The target is a bacterial GIY-YIG domain-containing protein, and the sequence used here may be a single domain of it.

Target sequence: MPYMYIVECSDGSFYVGSTWVLERRVWEHNNGGGVEYTRRRRPVRLVYHEKYERISEAYGREKQVQNWSRAKRQALIDGRPQDLPMLSRWPSDPEDEPSVE

The site spans two helical stretches, a short strand and nearby loops, one of them rich in glycine. The binder is a 69-residue minibinder that lays its second helix across this surface.

Starting design: MSKKKRKKIRKFLREFLKKVAKLLKKALRENGGELTKEIIAEIFFAFDEFMKKVAITLDADDDDDDDDQ

Predicted complex (target, then binder):
């Protein structure tokens, strides 16, 4: 059952990913697997997830949320999706989307 | 499955196998050939990422007509 997920790293930063098996993926991050970003910021903990029918859908959501500000990610984690429109205000210029995956 | 999908999947497989080979060399160099928990975690993570790329490739191509580069 595929998921998009967010982990909180040891420095308080967020990492967004997608996987079939949440428990194993968090274990991998904490045991030296994963990307350099989370490896250097262990331990990580699961703070948010969304279930999908297909991994491609979870991946699409991952890429969407990866482009969000910390405030937007925090609103999602806290269950405050109604705040997302305000947190997306100015600059209206399509800012160079972060090239992070 | 289209020829384009097959080529992409073969590329992903090659990348995955290269990563596993690098991790096994690390185990031989640093751990006397023992697969530590850390090496195992890296292999599992790499395999999951490979499988995800395959699944995304298989899901995407039937509706995408502008990938003829």

All structures and binding outcomes here are computational estimates, and none has been measured.

At one end of the interface, binder Lys37 and Ala41 rest on target Trp27 and Asn31. In the middle, binder Phe45 lies by the glycine-rich loop, while Asp48 and Glu49 pair with target Arg25. Further along, binder Met51, Lys52 and Ala55 gather around target Trp20. Every swap below falls in this second helix.

The first step swaps binder Lys52 to Arg, and its predicted affinity, set against the starting design, comes out behind. Arginine keeps the salt bridge to target Glu62 and the packing on Trp20, Ile55 and Tyr59, but loses lysine's hydrogen bonds to target Ser18. Positive charge alone seems insufficient, and lysine stays.

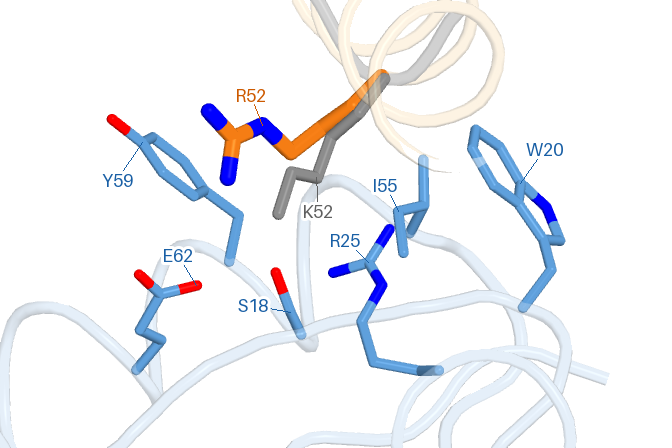
Binder Lys52 (gray, the old side chain) to Arg (orange, the new), with target residues in blue, including Ser18, Trp20 and Glu62. Throughout, dashed lines are the polar contacts of just the one model drawn; some don't hold up in repeat predictions, and the text doesn't count them.

Binder Phe45 to Trp looks like an improvement in predicted binding. Both rings lie against target Arg25, Glu28, His29 and Gly34, and tryptophan trades Val35 for Gly33. The broader ring may better fill the space between helix and loop. Trp45 is carried forward.

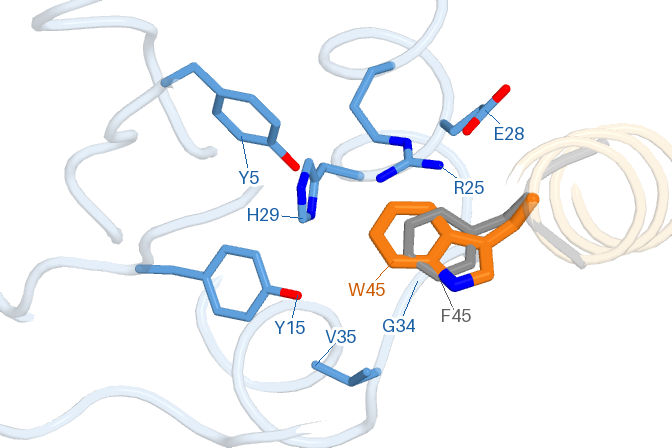
Binder Phe45 to Trp, with target Arg25, Glu28, His29, Gly34 and Val35.

For binder Phe44 to Ser together with Ile56 to Leu, the computed binding call is a gain. Phenylalanine leans on target Arg24 and Glu28, whereas serine hydrogen-bonds to Glu28. Leucine covers target Ser56 and Tyr59, as isoleucine does. Neither swap can be credited alone, and both are kept.

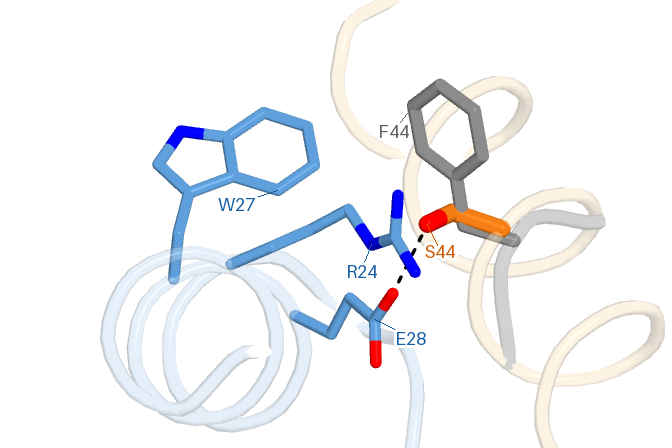
Binder Phe44 to Ser, beside target Arg24, Trp27 and Glu28.

With binder Met51 to Ile, modelled affinity comes out even with the best design so far. Either hydrophobic side chain rests on target Trp20, which may be why the exchange matters little. Met51 remains.

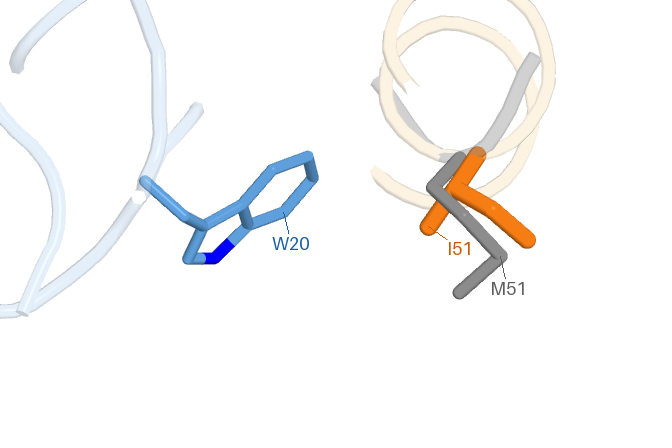
Binder Met51 to Ile, next to target Trp20.

Combining binder Trp45 to Lys with Asp48 to Glu looks like a large setback in predicted binding. Lysine still reaches target Gly33 and Gly34 but gives up Arg25, Glu28 and His29. Glutamate keeps a hydrogen bond to target Thr19 but loses the salt bridges to Arg24 and Arg25. Either change could loosen the hold on the target helix, and both are dropped.

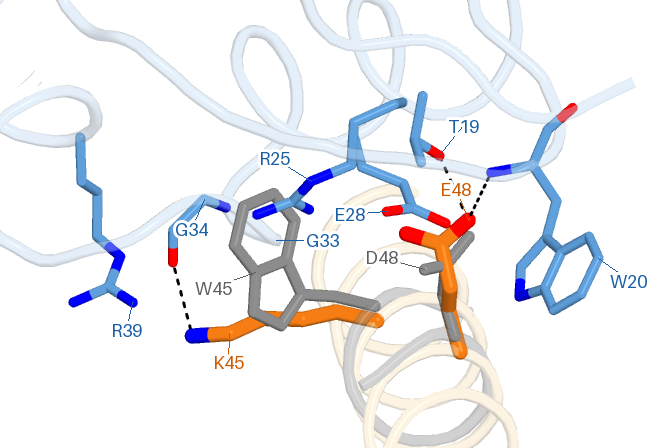
Binder Trp45 to Lys and Asp48 to Glu, with target Thr19, Trp20, Arg25, Glu28, Gly33 and Gly34.

The binding prediction for binder Ala55 to Gly is a gain. Alanine's methyl presses on target Trp20, while glycine only grazes Trp20 and Ile55. Binder Met51 and Lys52 also stop packing on that tryptophan, but Asp48 and Met51 gain hydrogen bonds to it involving backbone atoms. Glycine usually costs helix stability, so the benefit may come from letting the chains settle differently. Gly55 is kept.

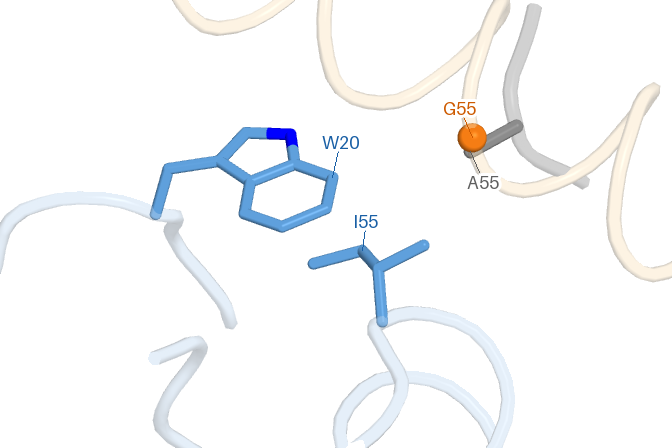
Binder Ala55 to Gly, near target Trp20 and Ile55.

The computed affinity of the binder Asp48 to Asn variant comes out level with the best design so far. Aspartate bridges to target Arg25 and hydrogen-bonds to Thr19 and the Trp20 backbone. The neutral amide replaces all this with a hydrogen bond to target Glu28. The contacts do not explain why that costs so little. Asp48 stays.

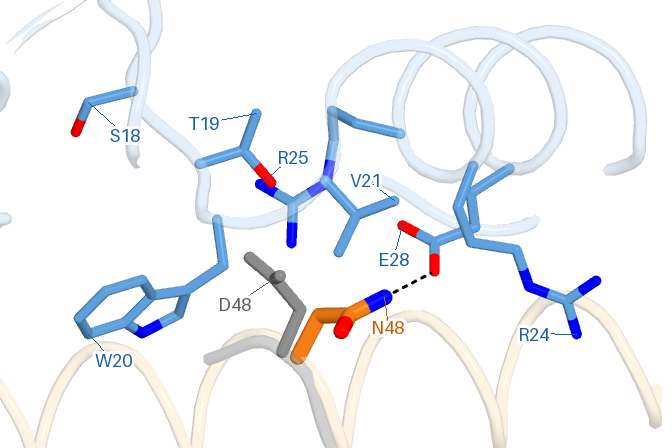
Binder Asp48 to Asn, among target Thr19, Trp20, Arg25 and Glu28.

Returning binder Trp45 to Phe looks like a step backward for modelled binding. The smaller ring picks up target Val35 but leaves His29, and binder Asp48 loses its hydrogen bonds to target Thr19 and Trp20. Tryptophan may help position its neighbors as well as fill space, and it is retained.

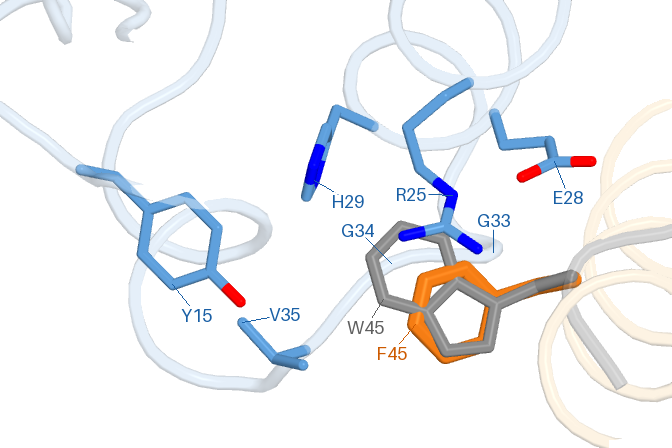
Binder Trp45 to Phe, with target Arg25, Glu28, His29 and Gly33 through Val35.

For binder Lys37 to Ala plus Lys52 to Arg, the predicted result is a loss. Alanine hardly reaches target Trp27 and Asn31, where lysine packs, and arginine again lacks the hydrogen bonds to target Ser18. Since the arginine swap is unfavorable alone in the starting design, alanine's share is uncertain. Neither is adopted.

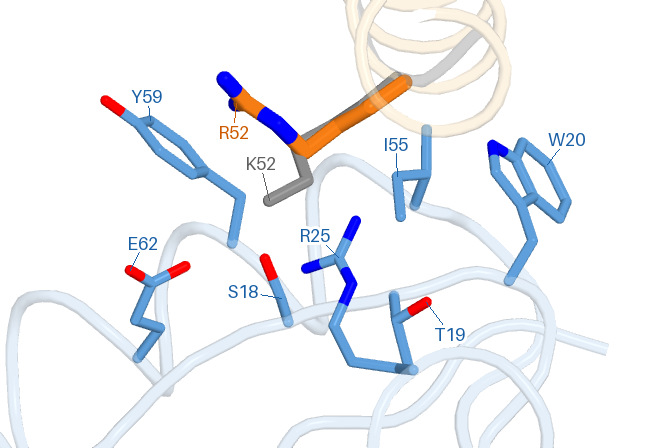
Binder Lys52 to Arg, with target Ser18, Trp20, Arg25 and Ile55.

With binder Glu38 to Leu and Trp45 to Lys, expected affinity comes out far behind. The swaps remove a glutamate that touches target Gly32 and the ring that spans the target's helix and loop. The variant cannot be placed reliably, so its contacts are unknown. Lys45 is a suspect, although it is never tested alone. Both swaps are discarded.

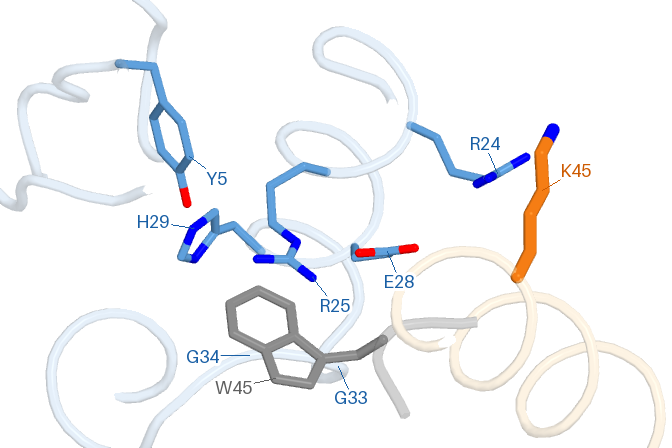
Binder Trp45 to Lys, laid onto the earlier design's pose, with target Arg25, Glu28, His29, Gly33 and Gly34.

Binder Glu49 to Phe looks like a wash for predicted binding. The salt bridge to target Arg25 disappears and the ring finds no lasting partner, suggesting that this bridge contributes little. Glu49 stays.

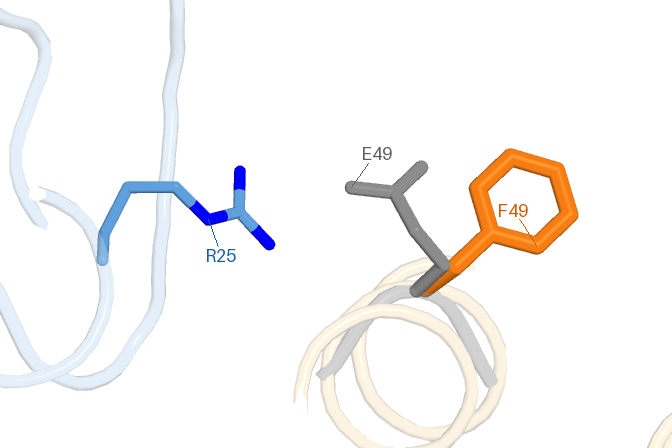
Binder Glu49 to Phe, beside target Arg25.

The computed call for binder Glu49 to Thr is no change. Threonine also gives up target Arg25 without forming a stable contact of its own, so the position appears to tolerate quite different side chains. Glutamate again remains.

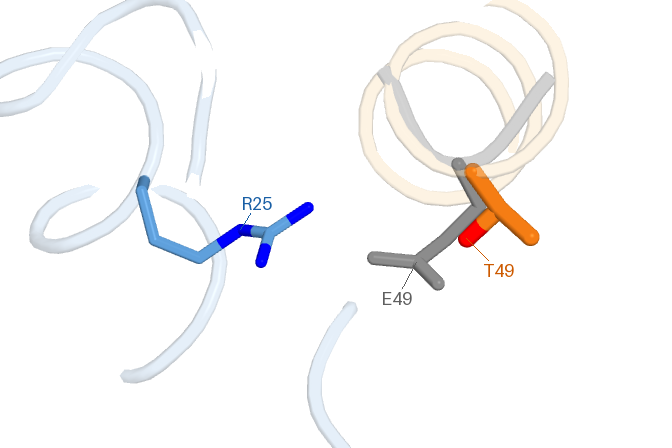
Binder Glu49 to Thr, beside target Arg25.

Swapping binder Lys37 to Tyr puts modelled affinity behind the best design so far. Lysine lies along target Trp27 and Asn31, while tyrosine merely brushes Asn31. Binder Ile40 also leaves target Trp27, and binder Asp48 loses its hydrogen bonds. A flexible chain probably follows this surface better than a rigid ring, and Lys37 is retained.

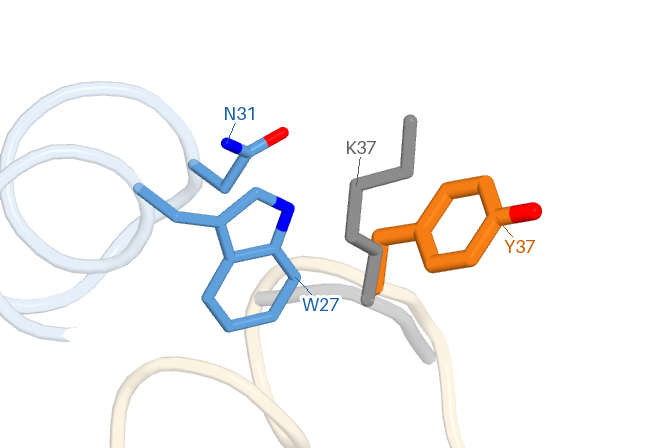
Binder Lys37 to Tyr, with target Trp27 and Asn31.

Binder Ser44 to Trp looks neutral in the predictions. The hydrogen bond to target Glu28 gives way to packing on Arg24 and Glu28, while binder Asp48 trades its hydrogen bonds for a salt bridge to target Arg24. These changes may roughly cancel. Ser44 stays.

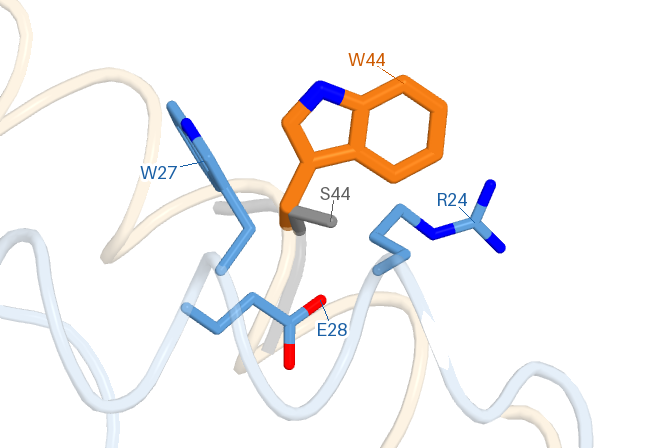
Binder Ser44 to Trp, with target Arg24, Trp27 and Glu28.

For binder Glu38 to Met with Leu56 to Gly, the computed binding call is a large loss. Beforehand, glutamate touches target Gly32 and leucine covers target Ile55, Ser56 and Tyr59. Afterward, no dependable arrangement of the complex emerges. Glycine could both remove packing and weaken the helix beside binder Gly55, but methionine may also contribute. Neither is kept.

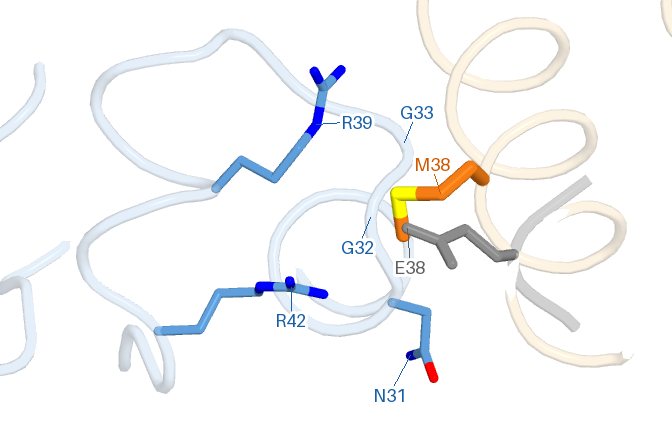
Binder Glu38 to Met, laid onto the earlier design's pose, with target Asn31, Gly32, Gly33, Arg39 and Arg42.

The predicted affinity of the binder Lys52 to Trp variant comes out far behind. The ring touches more of the target, including Pro2, Thr19, Trp20, Ala58 and Tyr59, yet loses the hydrogen bonds to Ser18. Far along the helix, binder Lys37 leaves target Trp27 and Asn31, suggesting that the bulk shifts the binder. Lys52 stays.

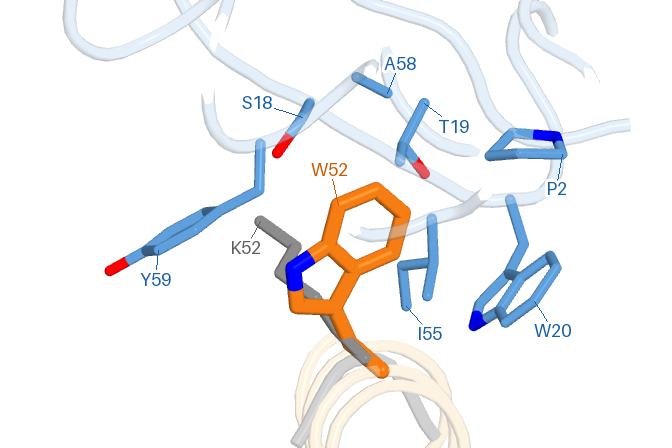
Binder Lys52 to Trp, among target Pro2, Ser18, Thr19, Trp20, Ile55, Ala58 and Tyr59.

Binder Leu56 to Val looks like a wash for modelled binding. Valine loses target Ile55 but still meets Ser56 and Tyr59, which seems to be enough. Leu56 remains.

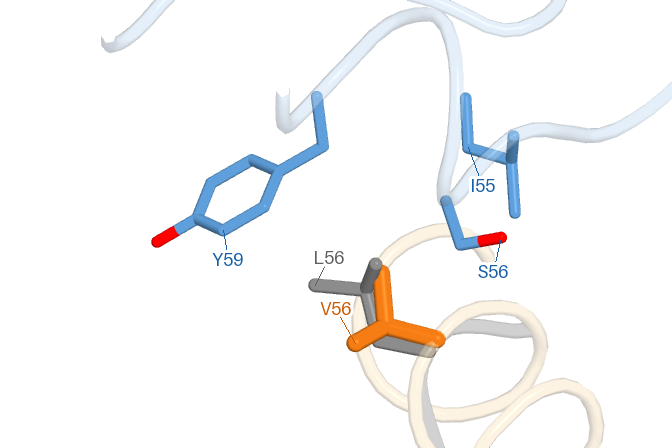
Binder Leu56 to Val, with target Ile55, Ser56 and Tyr59.

The best design overall carries Phe44 to Ser, Phe45 to Trp, Ala55 to Gly and Ile56 to Leu. It is predicted to bind far better than the start, with a confidently modelled interface.

Final design: MSKKKRKKIRKFLREFLKKVAKLLKKALRENGGELTKEIIAEISWAFDEFMKKVGLTLDADDDDDDDDQ

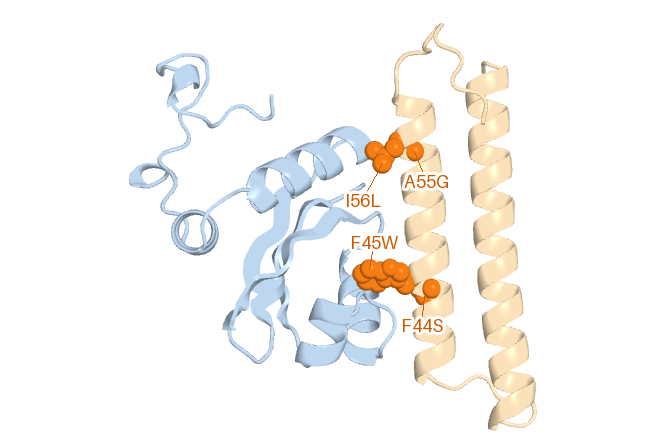
The whole final complex, with the target pale blue, the binder pale orange and the side chains that differ from the start as orange spheres.

The predictions favor a binder helix with tryptophan at 45, between target His29 and the glycine-rich loop, and lysine at 52, hydrogen-bonded to target Ser18. They also favor lysine at 37 along target Trp27 and Asn31, glycine at 55 beside target Trp20, and an aliphatic side chain such as leucine or valine at 56 against target Tyr59.

Other binder positions appear more forgiving: 44 accepts serine or tryptophan, 48 aspartate or asparagine, and 51 methionine or isoleucine, while 49 can do without its salt bridge. The predictions argue against arginine and especially tryptophan at 52, tyrosine at 37, and the smaller phenylalanine ring at 45. Lysine at 45, glutamate at 48, glycine at 56, alanine at 37 and hydrophobic replacements at 38 warrant caution, though the evidence against them comes only from paired swaps.